The binder covers a mostly helical surface of a GYD domain-containing protein from Alphaproteobacteria, where acidic and basic side chains lie among small and aliphatic ones, and a loop contributes an isoleucine and an aspartate. All the structures and binding outcomes here are predicted by a model, and none comes from an assay.

Target sequence: MAIYCIKIKYTKEAIKGMMEEGIDRADAMRSLSKALGGKLLAFYGMVGQHYHVMAISEVPEYANLSAGIVTAMMANTLEDYKVIPLYESSDITKVSAMYKEVMSSYKRPGKLIS

The binder is an antibody Fv, with its heavy (HC) and light (LC) chains each numbered sequentially.

Starting design: VH: QVQLQESGPGLVKPSETLSLTCTVSGFSMSEFDWHWVRQAPGKGLEWLGVINWLGKTYYNTPFTSRLTISVDTSKNQFSLKLSSVTAADTAVYYCARAFWSLFHHWGQGTLVTVSS VL: EIVLTQSPDFQSVTPKEKVTITCRASQSIEEELHWYQQKPDQSPKLLIKHGDELYSGIPSRFSGSGSGTDFTLTINSLEAEDAATYYCQQDLNYEATFGQGTKLEIK

At the start, HC F99 and W100 of CDR-H3 lie along the target from I23 to A35. Salt bridges surround them, including HC R97 to target E21, HC E31 to target R25, LC K49 to target D24 and D27, and LC E32 to target R30 and K34. Each round is built on the current lead and compared with it.

Round 1 combines HC F99V with HC W100D, and underperforms badly in silico. In the lead, HC F99 rests against target I23, D27 and A28, while HC W100 covers target S31, K34 and A35 and makes a backbone hydrogen bond with that serine. The variant cannot be placed reliably on the target. Losing so much aromatic surface is the likely cause, though the swaps cannot be judged separately.

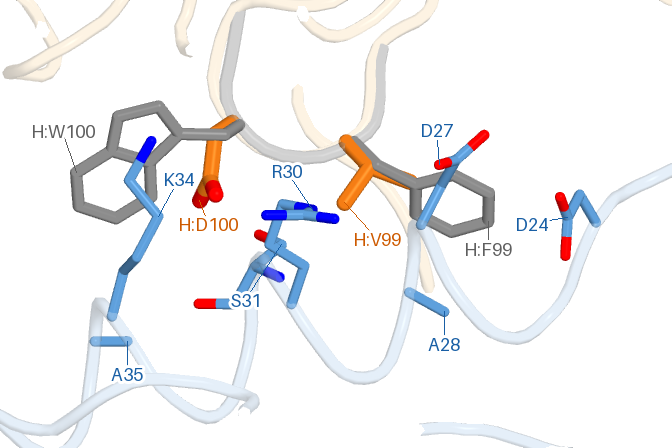
HC F99V and W100D, overlaid on the lead's pose near target D27, S31 and K34, with old side chains gray, new ones orange and target residues blue. Each close-up shows one of several predicted models, with close polar atoms joined by dashes; some don't hold up in repeat predictions, and the text doesn't count them.

Round 2 tries HC F99H with HC W100Y, giving a far poorer predicted binder. Both positions keep a ring, yet no dependable binding mode emerges. Histidine is more polar than phenylalanine and tyrosine is smaller than tryptophan, so aromatic character alone appears insufficient.

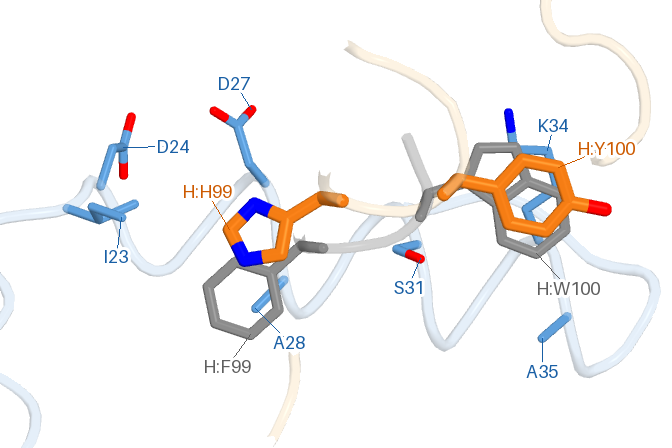
HC F99H and W100Y beside target I23, D27, S31 and K34.

In round 3, HC F32L and HC F99I together fall far below the lead in silico. HC F32, in CDR-H1, only grazes target I23, which HC F99 also contacts. Both replacements stay hydrophobic, but the complex becomes uncertain, suggesting that branched side chains stand in poorly for at least one of these flat rings.

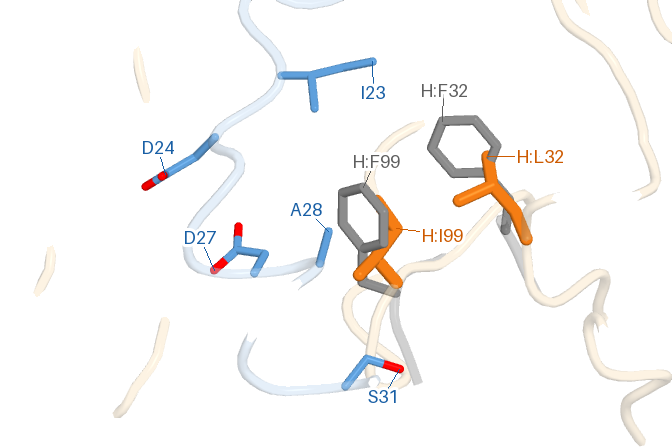
HC F32L and F99I, overlaid on the lead's pose near target I23, D27 and A28.

Round 4 pairs HC F32K with HC R97H, and predicted binding is much poorer. The lead's HC R97 forms a salt bridge with target E21, which a shorter, mostly neutral histidine is unlikely to maintain. The lysine also puts a charge where the phenylalanine brushes target I23. Either could explain why the Fv finds no settled position.

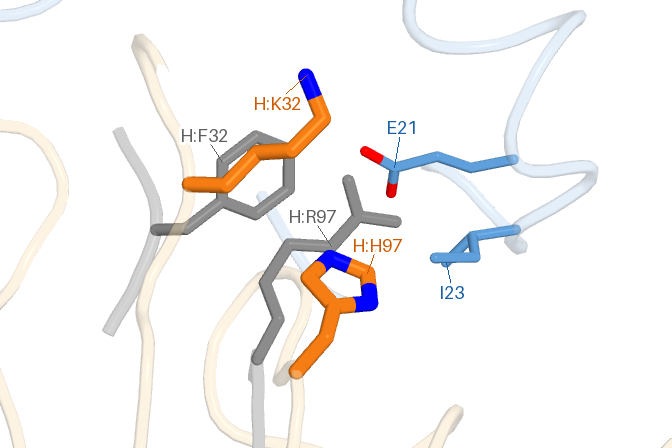
HC F32K and R97H with target E21 and I23.

With HC F99D and HC W100F, round 5 underperforms by a wide margin in silico. Its geometry is too uncertain to read, but an aspartate in place of the ring lying on target I23, D27 and A28 would plausibly be repelled by the acid there. Phenylalanine would also cover less of the helix than HC W100 does.

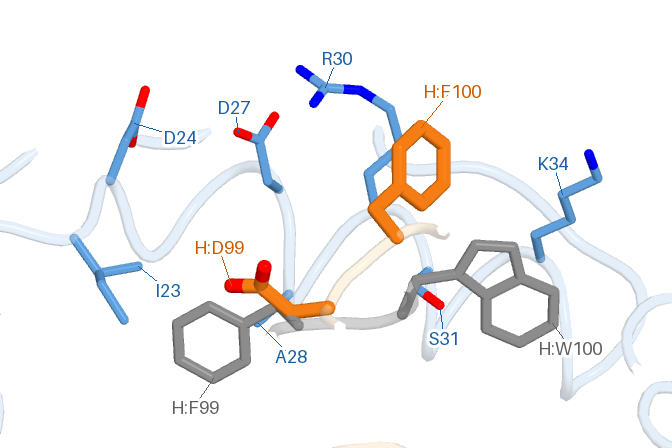
HC F99D and W100F near target D24, D27, S31 and K34.

Round 6 makes the single swap HC L102K, and the result is a much poorer predicted binder. This CDR-H3 leucine makes only glancing contact with target D27. A lysine might be expected to pair with that acid, yet no convincing complex forms. The contacts do not explain this; perhaps the leucine supports the loop's shape.

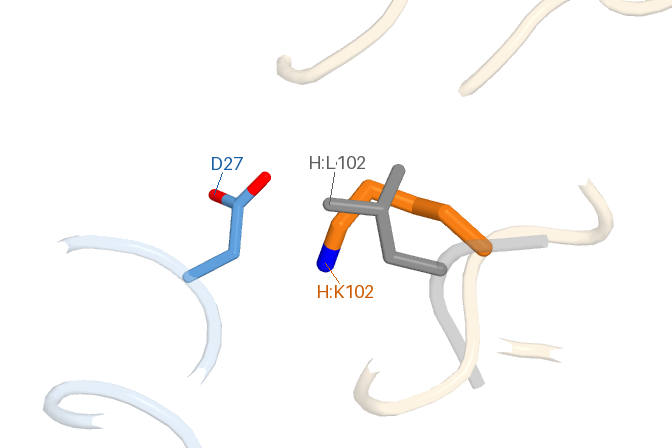
HC L102K next to target D27.

Round 7, HC F99L with LC D52T, underperforms in silico, though less severely than the preceding variants. LC D52 has no consistent target contact in the lead, and the variant's placement is unreliable. Leucine may partly mimic the phenylalanine against target I23, D27 and A28, but the milder loss could also reflect the light-chain swap.

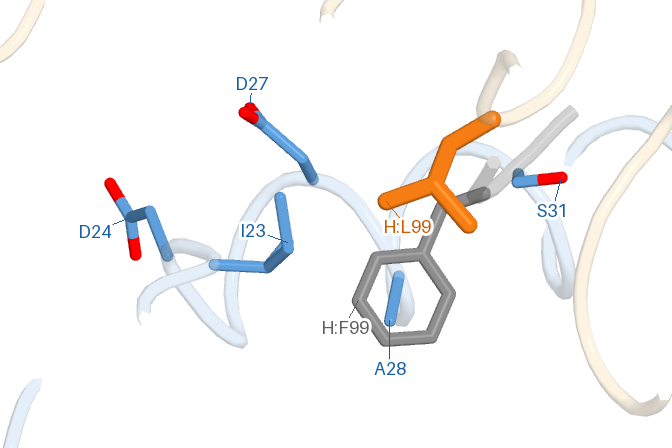
HC F99L among target I23, D27 and A28.

Round 8 tests HC F99N alone and yields a far poorer predicted binder. The packing against target I23, D27 and A28 gives way to an ill-defined complex. This time the loss belongs to HC position 99, presumably because a small polar amide cannot replace a broad nonpolar face.

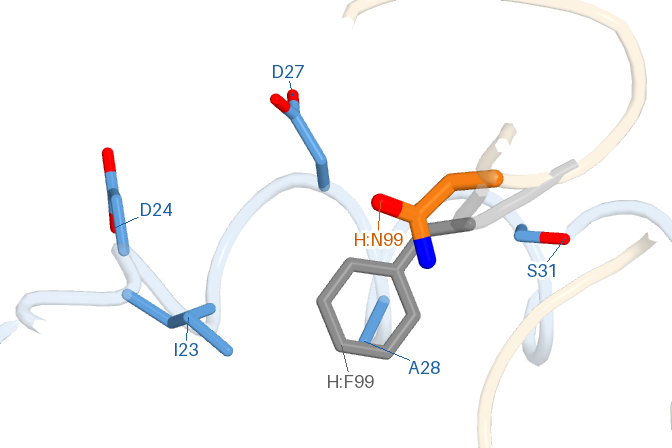
HC F99N with target I23, D27 and A28.

In round 9, LC K49Y underperforms heavily in silico. Although it is a framework residue, LC K49 forms salt bridges with target D24 and D27 and lies against the latter. With tyrosine the Fv has no clear docking position, probably because these acids lose their countercharge. The starting design is still the current lead.

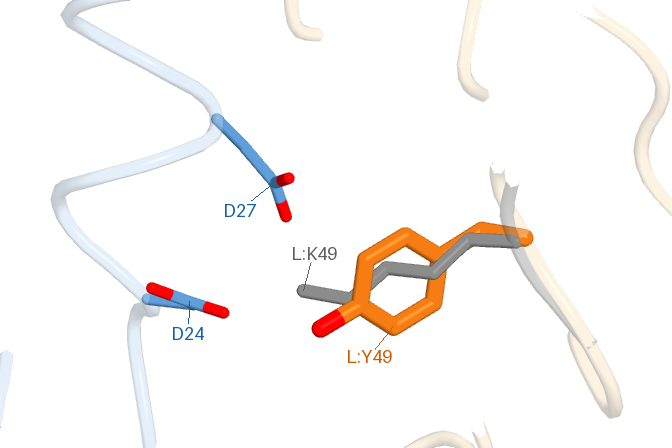
LC K49Y, overlaid on the lead's pose beside target D24 and D27.

Round 10 combines HC W34F with LC H50R, giving a better predicted binder. HC position 34 has no persistent target contact with either ring. LC H50, in CDR-L2, hydrogen-bonds to target R30 and leans on it; the arginine keeps the packing but exchanges the hydrogen bond for a close approach of like charges. Elsewhere, HC W53 gains contact with target A35, while HC F27 leaves target G17, E21 and I23.

These contacts do not readily explain the gain. The arginine may suit the nearby target acids, or the smaller heavy-chain ring may let the loops settle differently, but neither swap is isolated. Both are carried forward.

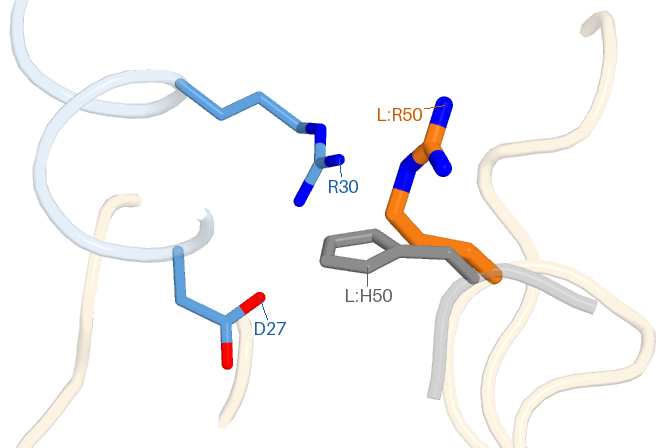
LC H50R beside target D27 and R30.

Round 11 introduces HC R97K, which falls far short of the current lead in silico. The charge is conserved, yet the complex, with its salt bridge to target E21, is no longer well defined. Arginine's longer reach and forked hydrogen-bonding group seem to matter, which also fits the histidine result in round 4.

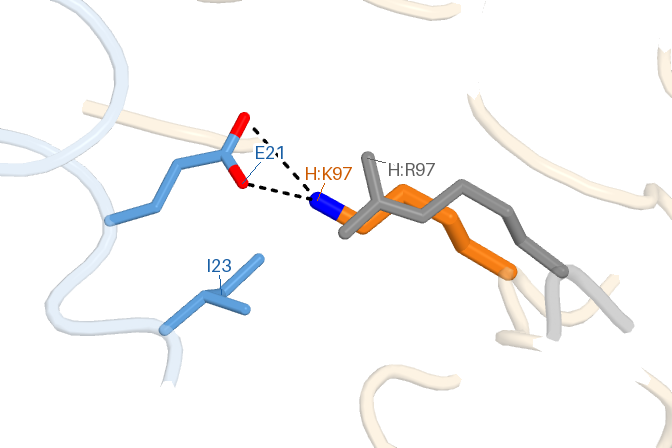
HC R97K near target E21 and I23.

Round 12 brings together HC E31M and HC F99Y, making a much poorer predicted binder. Methionine cannot reproduce the salt bridge from HC E31 to target R25, and tyrosine adds a hydroxyl to the ring seated on target I23, D27 and A28. Either could be costly, and there is no trustworthy structure to distinguish them.

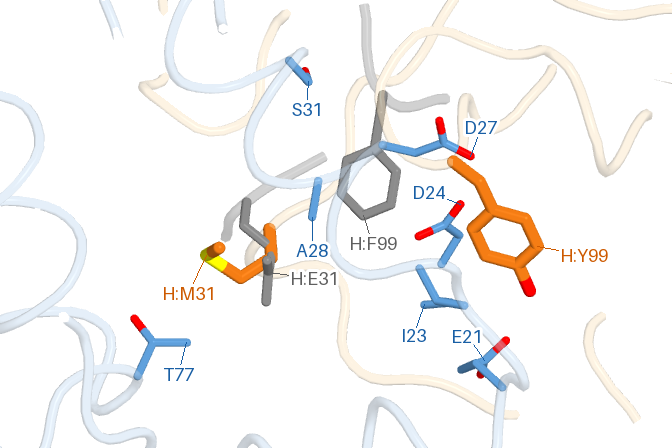
HC E31M and F99Y with target I23, D27, A28 and T77.

In round 13, LC D52S with LC E53T outperforms the current lead in silico. Neither CDR-L2 position holds a stable target contact just before or after the swaps, so direct contacts offer no explanation. In the starting design, LC E53 pairs with target R30 but also sits near target D24 and D27, so shedding negative charge may ease longer-range repulsion. Both swaps are kept.

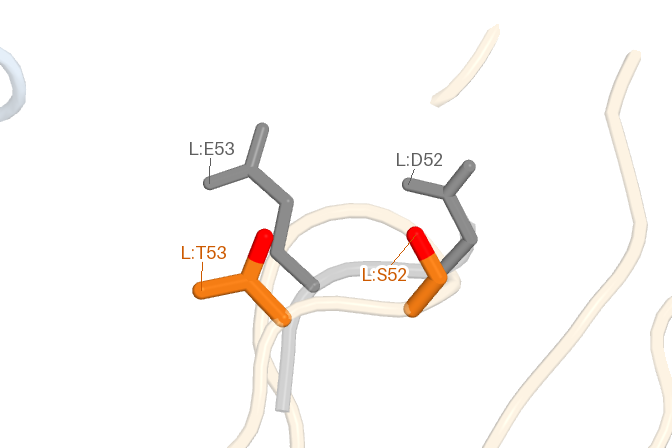
LC D52S and E53T, with no target residue close enough to be drawn.

Round 14 tries LC R50Y with LC L92D, and predicted binding drops steeply. In the lead, LC R50 lies against target R30, and LC L92 of CDR-L3 just reaches target K34. Removing a like-charge pair and offering the lysine an acid looks reasonable, yet the variant does not dock convincingly. Both swaps make the light chain more negative, which may sit badly with the target's acids.

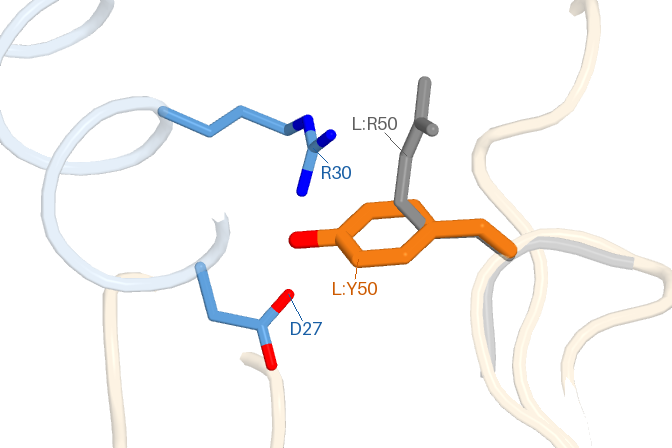
LC R50Y, overlaid on the lead's pose near target D27 and R30.

Round 15 makes the swap HC W53L in CDR-H2 and produces a better predicted binder. The tryptophan touches target L32, A35 and T71, whereas leucine retains only the threonine. Target K34 also loses its salt bridge with LC E32 and its backbone hydrogen bond with LC D91. Lost contacts do not account for an improvement, though the smaller side chain may let the Fv seat more comfortably. The swap is kept.

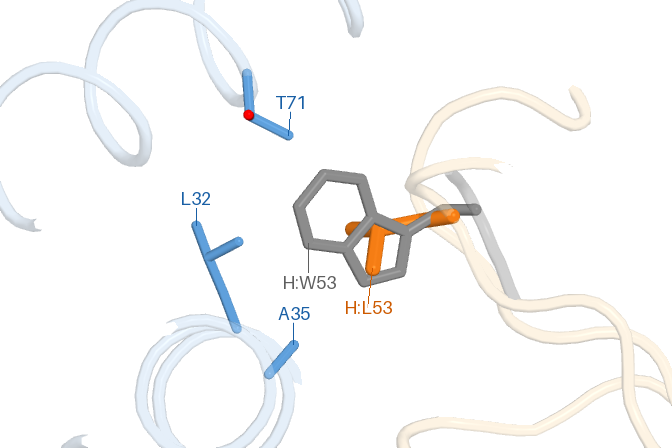
HC W53L with target L32, A35 and T71.

The best design overall comes from round 15 and carries HC W34F and W53L with LC H50R, D52S and E53T. It far outperforms the start in silico, and its interface is predicted with confidence.

Final design: VH: QVQLQESGPGLVKPSETLSLTCTVSGFSMSEFDFHWVRQAPGKGLEWLGVINLLGKTYYNTPFTSRLTISVDTSKNQFSLKLSSVTAADTAVYYCARAFWSLFHHWGQGTLVTVSS VL: EIVLTQSPDFQSVTPKEKVTITCRASQSIEEELHWYQQKPDQSPKLLIKRGSTLYSGIPSRFSGSGSGTDFTLTINSLEAEDAATYYCQQDLNYEATFGQGTKLEIK

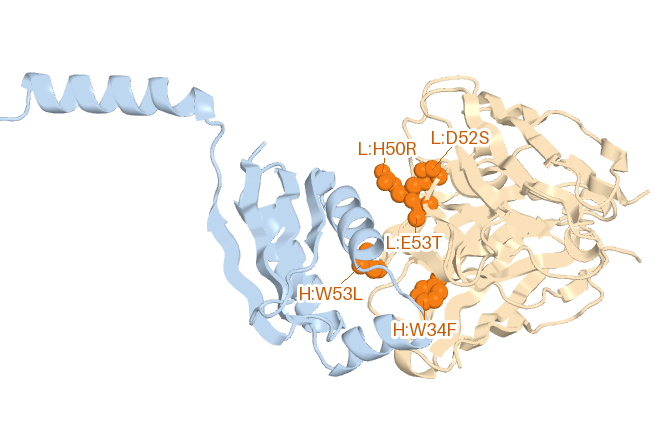
The whole final complex, with the target pale blue, the binder pale orange and side chains that differ from the start as orange spheres.

Against this target, the predictions favor an aromatic center flanked by well-placed charges. HC position 99 wants phenylalanine against target I23, D27 and A28, since every variant replacing it is a poorer predicted binder. HC W100 covers target S31, K34 and A35 and looks worth keeping, although it is never changed alone. The target's acids are best met by arginine at HC 97, facing target E21, and lysine at LC 49, facing target D24 and D27.

Around that center, the final model has HC E31 paired with target R25, HC D33 hydrogen-bonded to target S31, HC F32 on target I23, and HC L53 and L54 on target T71. Leucine is favored over tryptophan at HC 53. A less acidic CDR-L2 with arginine at LC 50 also appears favorable, though that rests on paired swaps. The predictions argue against a small polar residue at HC 99, lysine at HC 97 or HC 102, and trading the charge at LC 49 for a tyrosine ring.